# Fitting a minibinder to an archaeal adenine phosphoribosyltransferase

An arginine in a surface loop of adenine phosphoribosyltransferase, from a Candidatus Methanomethylophilaceae archaeon, offers two kinds of contact: a charged tip and a stem of methylene groups. An 85-residue helical minibinder uses both, and extends across neighbouring strands and loops. All structures and binding effects described here are predicted by computation, and none is measured.

Target sequence: MEEIVKKGDYLALFSDAGAYEETMKGYMGMFDREVFDVILVSDKASSMFAAVLADRFKKCLIFDPKDVCKGCKVLIMADSLGDGQCLKKTAEAVEAQGGEVLRIGCIVEKSSEGARKSKLLRPYPFEALVLI

Starting binder: SISLERARAIFERKLNELLDMIRKVLNDDDPVEEKTELMEPYRKRLARIMKDFADVSQSVPPGDRAELQALIDAIRTKVETLLAQ

Predicted complex (target, then binder):
């Protein structure tokens, strides 16, 4: 899985059975202990994984923060975490709808782009399957 | 229904993550005013976690609820102590 992710072709994770199973196991580890209502995602590869996860957890999938209901508990998925600006905007948009961001899960965190140093995501738990 | 062990695992994870997030802010070299602004989101998160815990604990077998409450309150107290600094 890490070799595929380092190349930046996240859809290739679906074409390798071992990589796919490792990826799904990682997501289950992130989310299995959450009591949540909905998965919010917009990135292409993460949206496909999110569809499988939503089916396994029997939860709804949404693609736009404006579809968050007041009081909804939201898991956010994205392909990559860079400096965190886009994900901060998404998380704030969820909160503006009255939702709660429980966790942010990414396929990859690009450590050199400094999401942890920028401190933009401090209010939110976040994880990635792969650190590069 | 939910078991004692699963409810414990869920809420211990949530509270320990919150504890770690607060510790990182307290250990940074940020100005006191910036740290104070960050503590309000963490207070809100604690309140939401404890509200959710109260709801979920109603689905735990009645004989296990007091034990679960004591375990979770121990971690809650650690979080509250750090938030008071």
């Amino acid at each position: 899985m890490e070799e595929i992710v380092k190349k930046g072709d996240y859809l290739a994770l679906f074409s390798d059975a071992g990589a796919y199973e490792e990826t799904m196991k990682g997501y289950m580890g992130m989310f299995d202990r959450e009591v949540f209502d909905v998965i919010l995602v917009s990135d292409k590869a993460s949206s496909m994984f999110a569809a499988v996860l939503a089916d396994r957890f029997k939860k709804c999938l949404i693609f736009d923060p404006k579809d968050v209901c007041k009081g909804c508990k939201v898991l956010i998925m994205a392909d990559s975490l860079g400096d965190g600006q886009c994900l901060k905007k998404t998380a704030e948009a969820v909160e503006a709808q009255g939702g709660e961001v429980l966790r942010i899960g990414c396929i990859v965190e690009k450590s050199s782009e400094g999401a942890r140093k920028s401190k933009l995501l401090r209010p939110y738990p976040f994880e990635a399957l792969v650190l590069i | 229904s939910i078991s004692l062990e699963r409810a414990r695992a869920i809420f211990e994870r949530k509270l320990n993550e919150l504890l770690d997030m607060i510790r990182k802010v307290l250990n940074d070299d940020d100005p006191v005013e910036e740290k104070t602004e960050l503590m309000e989101p963490y207070r809100k998160r604690l309140a939401r976690i404890m509200k959710d815990f109260a709801d979920v604990s109603q689905s735990v077998p009645p004989g296990d609820r007091a034990e679960l409450q004591a375990l979770i309150d121990a971690i809650r107290t650690k979080v509250e102590t750090l938030l008071a600094q």

That arginine is target R122. Binder helices 1 and 2, with the loop between them, form the starting interface. Each variant is made from, and compared with, the template, meaning the best design so far.

## The central strands and the edges of the site

With E17→K, in binder helix 1, predicted affinity falls sharply. E17 forms a salt bridge with target R103, although it also lies near the like charge of target E34. The lysine variant has no reliable docking model, plausibly because an attraction to R103 becomes a repulsion.

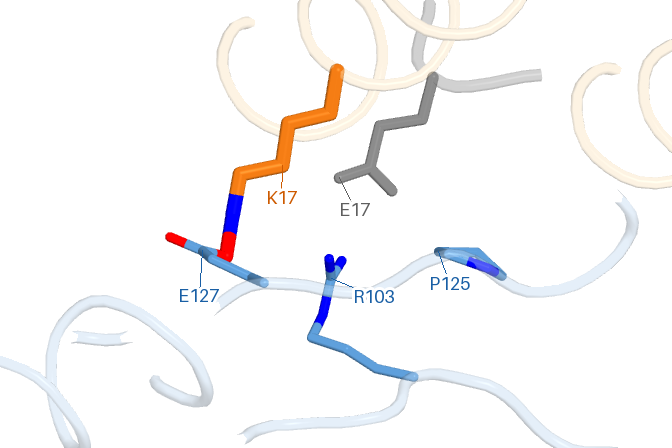
E17→K beside target R103, P125 and E127, with the old side chain gray, the new one orange and target residues blue. Here and below, any dashes link polar atoms that lie close in one sampled model; a bond that most other predictions lack is treated as absent in the text.

The helix 1 pair K14→M and M21→L is predicted to be harmful. In the template, K14 pairs with target E34, and M21 rests on target P123, Y124 and P125. One edit removes a charge and the other puts a branched chain in place of a flexible one. The complex cannot be modelled with confidence, and either edit could be responsible.

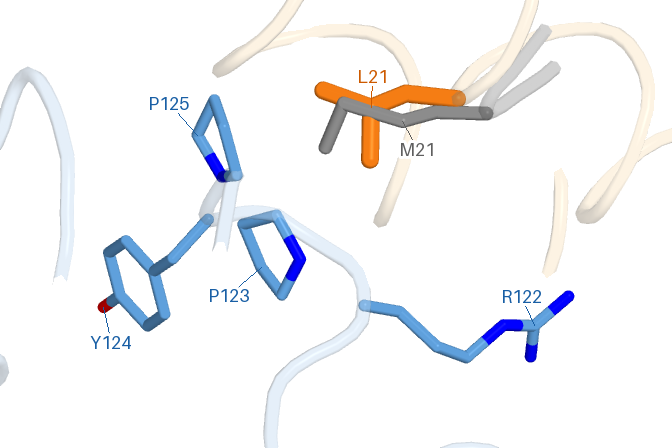
M21→L beside target R122, P123, Y124 and P125.

Predicted binding is essentially unchanged by A9→V in helix 1 together with R48→E in helix 2. Valine packs against target R33, which alanine only grazes. E48 lies against target E100 as R48 does, but now brings a like charge. A small gain may offset a small cost, or both may matter little. The template keeps A9 and R48.

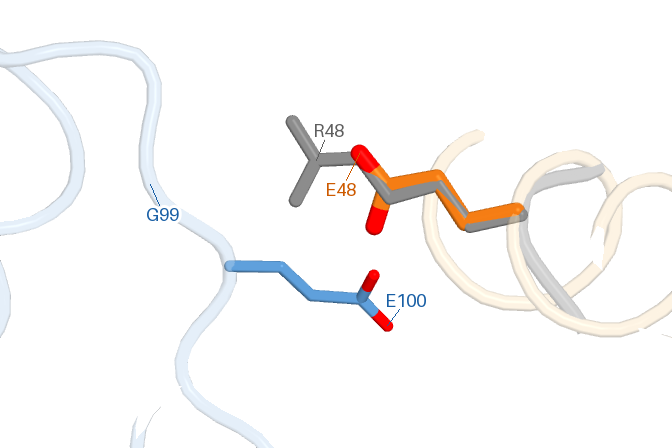
R48→E beside target G99 and E100.

The E17→G variant is predicted to bind much worse. Glycine removes the salt bridge to target R103 without adding a positive charge, and the binder's placement again becomes uncertain. Together with the lysine result, this suggests that the glutamate itself is valuable, though glycine may also loosen the helix.

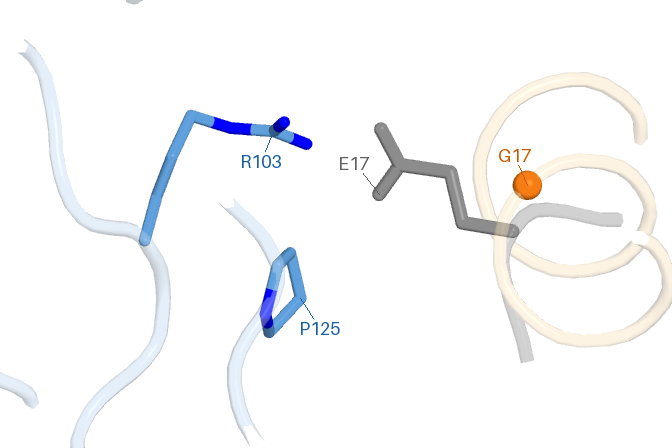
E17→G beside target R103 and P125.

In helix 2, D52→P is predicted to be damaging. The aspartate pairs with K73 on a target strand, and the proline variant yields no dependable complex. Proline lacks the backbone NH that a helix needs for hydrogen bonding, so distortion may matter more than the lost charge.

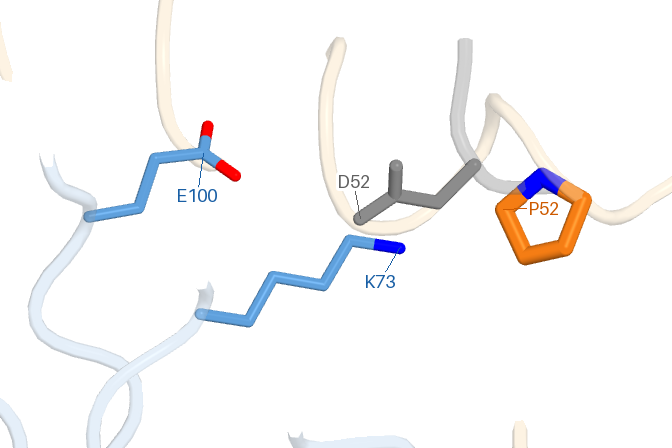
D52→P beside target K73 and E100.

R6→F, early in helix 1, is predicted to be harmless. Arginine makes both a salt bridge and a backbone hydrogen bond with target D32, whereas phenylalanine finds no lasting partner. These polar contacts appear dispensable, perhaps because water competes for them at the edge of the site. With no predicted gain, R6 stays.

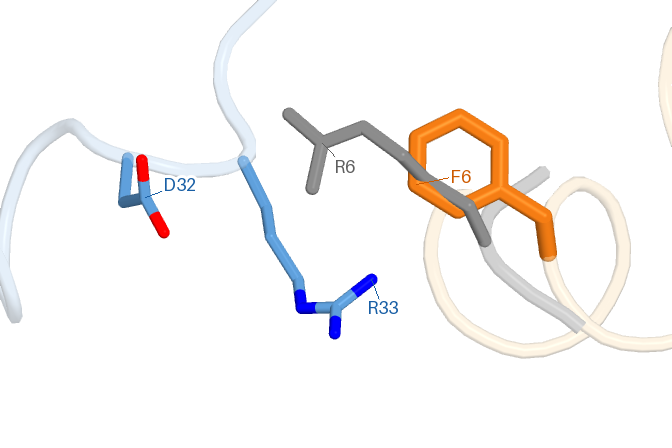
R6→F beside target D32 and R33.

Predicted binding is reduced by Y42→S in helix 2. Tyrosine packs against target R122 and hydrogen-bonds to its backbone. Serine retains a hydroxyl but is probably too short to do either job, and no trustworthy arrangement of the two proteins emerges.

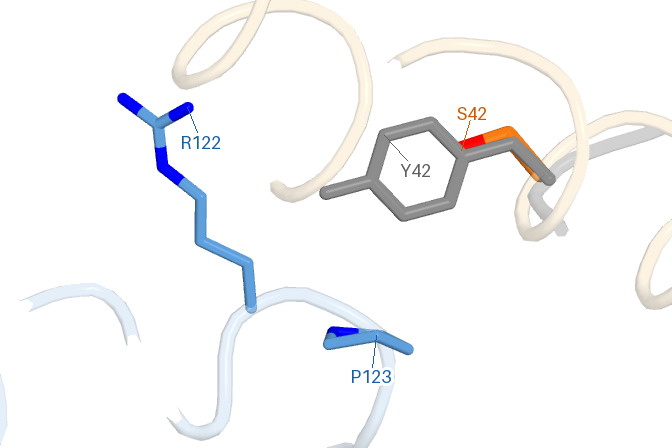
Y42→S, laid onto the template's pose, beside target R122 and P123.

## Around target V35 and E100

Combining I2→F, near the binder's N terminus, with D52→N is predicted to be advantageous, and this variant becomes the template. Isoleucine makes no consistent contact, while the larger phenylalanine reaches the nonpolar target V35. Position 52 trades its salt bridge with target K73 for a hydrogen bond to target E100, an acidic partner better suited to an amide than to another carboxylate. Binder P41 also comes against target P123. The edits cannot be credited separately, but the K73 salt bridge is evidently not required.

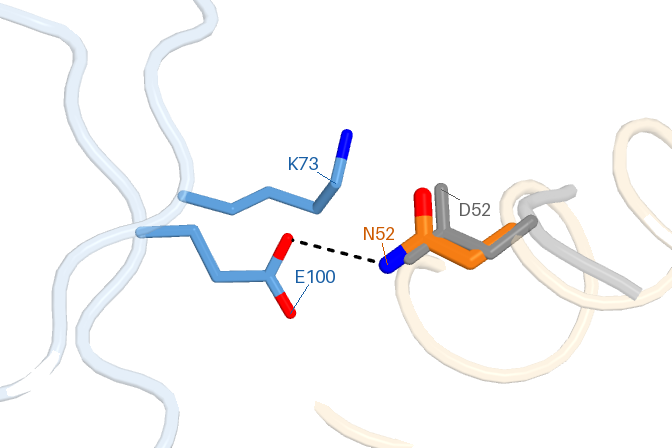
D52→N beside target K73 and E100.

When I10→R accompanies E17→D in helix 1, predicted affinity falls steeply. I10 packs on target R33 and V35, so an arginine there would bring positive charge up to R33. Aspartate keeps the charge of E17 but has one methylene less with which to reach target R103. Either could explain why the variant fails to dock convincingly.

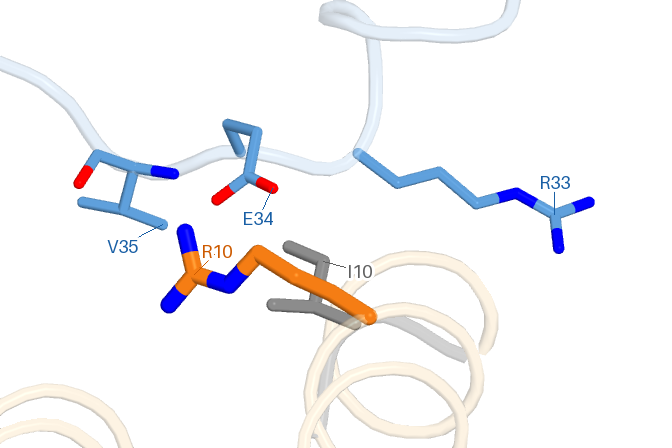
I10→R, laid onto the template's pose, beside target R33, E34 and V35.

## Helix 2 and the loop from target K119 to P125

E40→K, in helix 2, is predicted to be helpful and is carried forward. Neither side chain holds a contact with the target, and the only notable difference is that binder R48 loses a salt bridge with target E100. The contacts do not explain the gain.

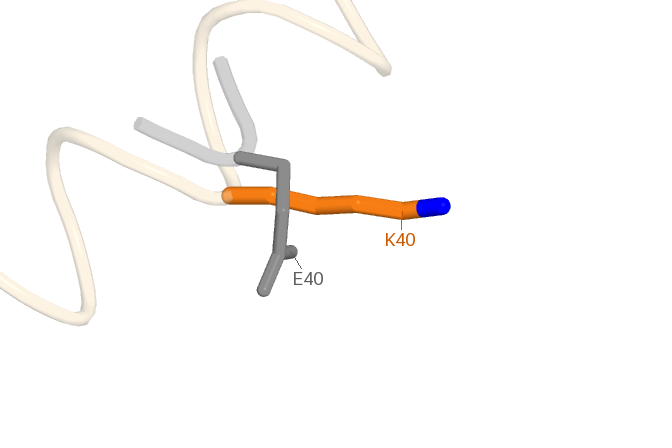
E40→K, with no target residue close enough to draw.

Farther along the same helix, S57→A is predicted to be tolerated. Neither serine nor alanine engages the target, and alanine's greater preference for helices brings no evident benefit. The template retains S57.

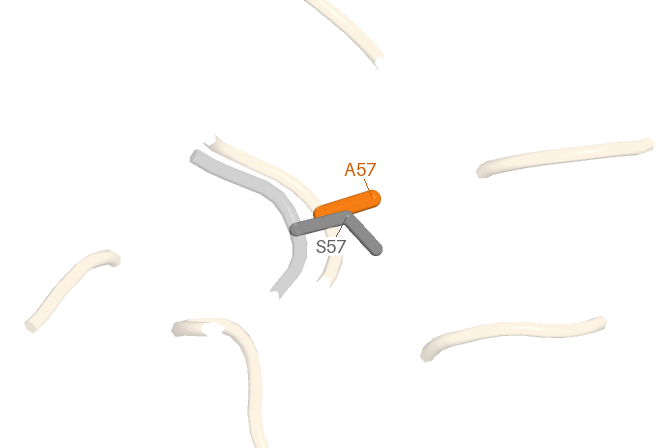
S57→A, with no target residue close enough to draw.

With M21→I alone, the binder is predicted to bind far worse. Methionine lies on target Y124 and P125, but isoleucine keeps no stable contact. Binder E17 also leaves target P125, and binder D30 loses its salt bridge with target R122. New polar contacts, from binder R13 to the backbone of target G29 and from binder R48 to target E95, do not compensate. The patch seems to need methionine's reach and flexibility as well as its hydrophobicity, a reading consistent with the earlier leucine variant.

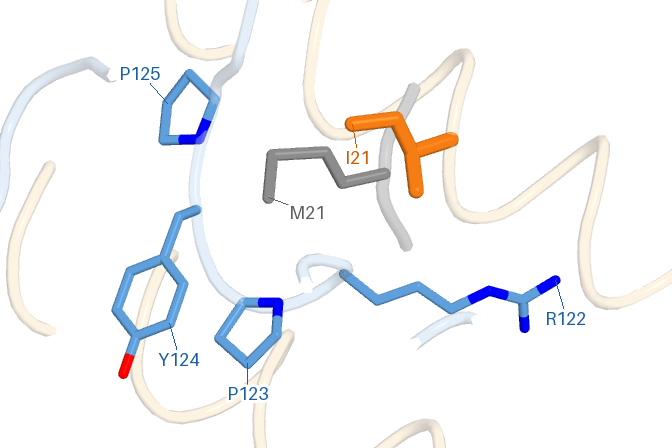
M21→I beside target R122, P123, Y124 and P125.

Making E17→R in helix 1 along with D30→H in the following loop is predicted to be severely damaging. In the template, E17 pairs with target R103 and packs on P125, while D30 pairs with target K119 and R122. Both edits remove an acid that faces positive charge, and the docking becomes unreliable. The result agrees with the other E17 variants but leaves the share of D30→H unknown.

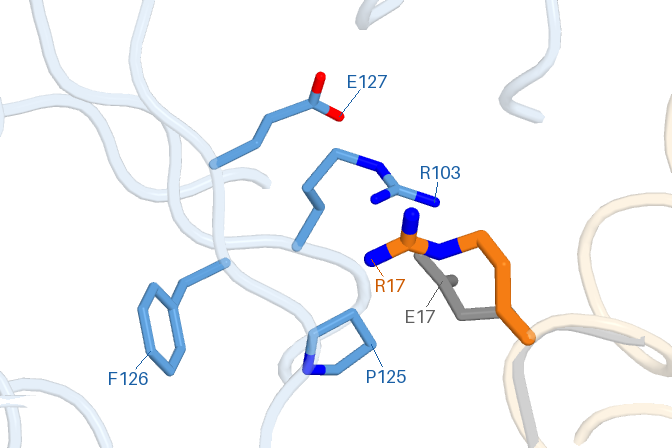
E17→R, laid onto the template's pose, beside target R103, P125, F126 and E127.

Predicted affinity rises with P41→I in helix 2, and the edit enters the template. Proline has no persistent target contact in the preceding design, whereas isoleucine packs against target P123. The added nonpolar contact is a likely reason, and removing a proline may also steady the helix.

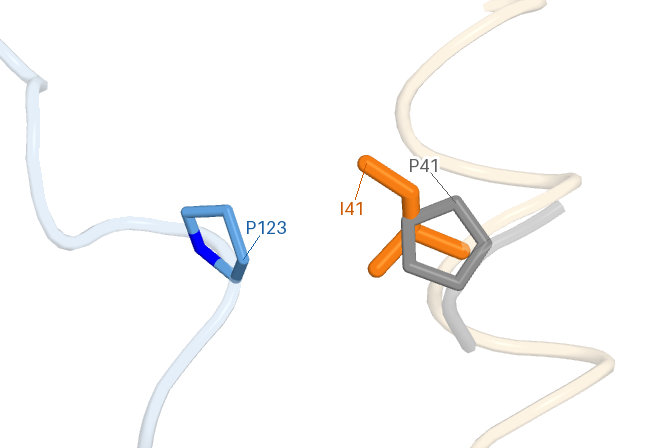
P41→I beside target P123.

## The acidic loop residues and the binder's outer surface

K14→R, combined with the reversal I41→P, is predicted to be very harmful. Lysine pairs with target E34, but arginine turns to target E100, and binder N52 loses its hydrogen bond to that residue. P41 only brushes target P123. Undoing the isoleucine probably accounts for some of the loss, and the redirected charge may add to it.

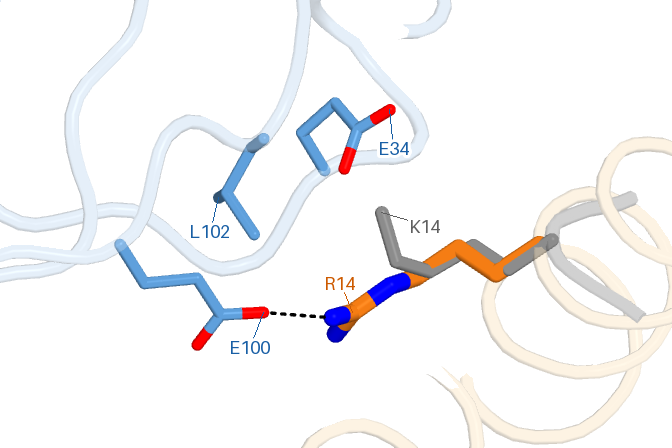
K14→R beside target E34, E100 and L102.

S59→A leaves predicted binding about the same. This helix 2 position has no regular contact with the target as either residue, so the hydroxyl appears to contribute little to recognition. S59 remains.

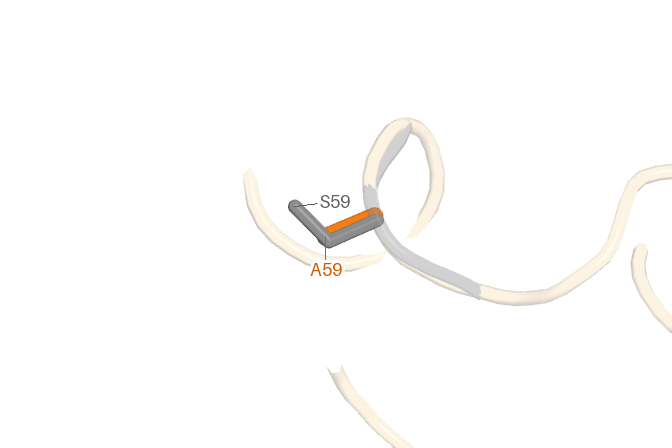
S59→A, with no target residue close enough to draw.

Predicted binding is greatly reduced when K14→R is joined by D30→L. Arginine again abandons target E34 for E100. Leucine packs on target K119 but cannot replace the aspartate's salt bridges to K119 and R122, and binder E17 now sits near the like charge of target E127. The repeated switch of partner suggests that arginine is a poor stand-in for lysine here, although it is never tested alone.

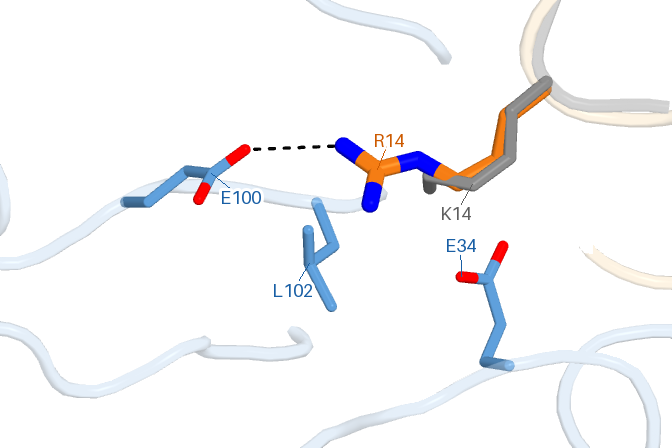
K14→R beside target E34, E100 and L102.

A variant carrying R6→Q and K14→E is predicted to bind much worse. In this template R6 only skims target D32 and E34, and glutamine makes no firm contact. E14 faces target E34 with the same charge, replacing a salt bridge with repulsion. Binder N52 also loses target E100, and binder V56 leaves target V35. Since position 6 accepts phenylalanine in the starting design, the charge reversal is the likelier cause.

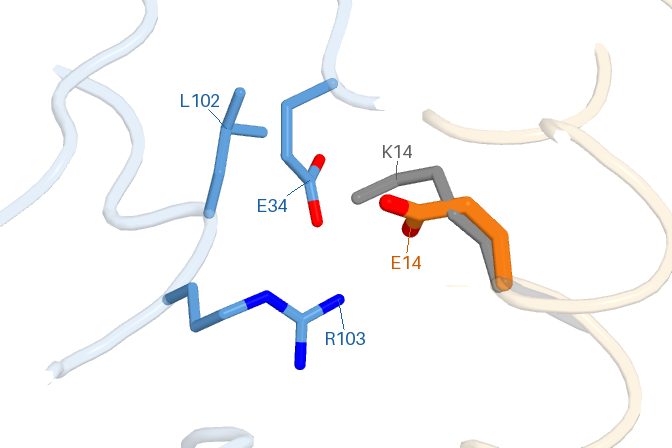
K14→E beside target E34, L102 and R103.

For E80→D, in helix 3, predicted binding is effectively unchanged. The edit shortens the side chain while preserving its charge, and neither form engages the target. It is not adopted.

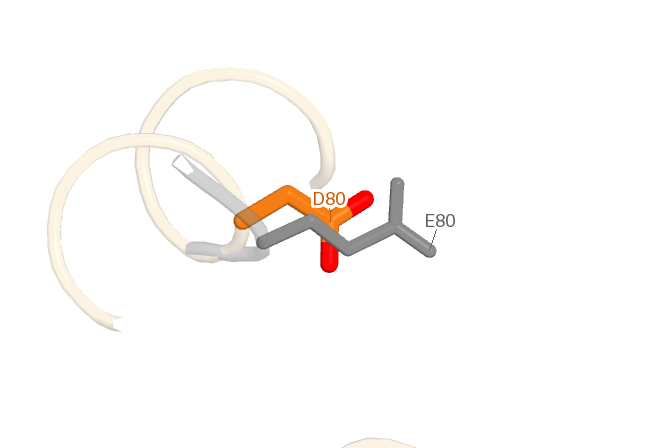
E80→D, with no target residue close enough to draw.

## The whole interface

The best design overall carries I2→F, E40→K, P41→I and D52→N. It is predicted to bind far better than the starting binder, and its interface is modelled with confidence.

Final binder: SFSLERARAIFERKLNELLDMIRKVLNDDDPVEEKTELMKIYRKRLARIMKNFADVSQSVPPGDRAELQALIDAIRTKVETLLAQ

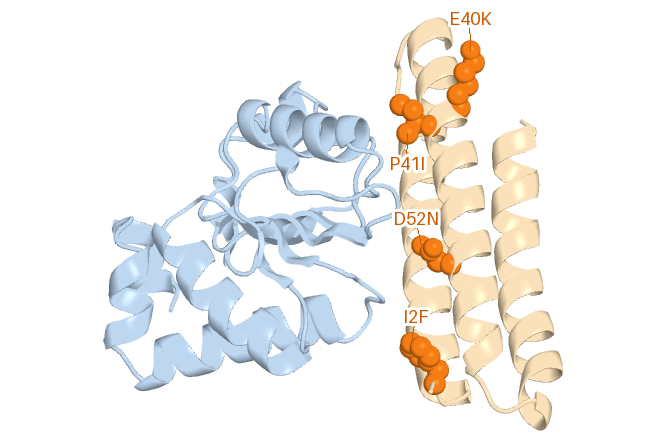
The final complex, with the target pale blue, the binder pale orange and side chains that differ from the start shown as orange spheres.

The predictions favor charges matched to particular partners. The clearest case is glutamate at binder position 17, opposite target R103. Lysine at 14 facing target E34 and aspartate at 30 facing target K119 and R122 are also favored, though that evidence comes from paired edits.

Along the target loop from R122 to P125, the predictions favor close packing: flexible methionine at binder position 21, isoleucine at 41 and tyrosine at 42, which also hydrogen-bonds to the target backbone. In the best model, binder F2, I10 and V56 cover target V35, and N52 offers its amide to target E100. Binder R13 and R45 hydrogen-bond to the backbone of target M30 and V101 respectively, but neither is varied. Lysine is preferred to glutamate at binder position 40 for reasons the contacts do not reveal.

Binder positions 6, 57, 59 and 80 accept the substitutions tried. The predictions argue against removing or reversing the charges at 14, 17 and 30, placing a branched side chain at 21, shrinking the tyrosine at 42, or putting proline in helix 2 at 41 or 52.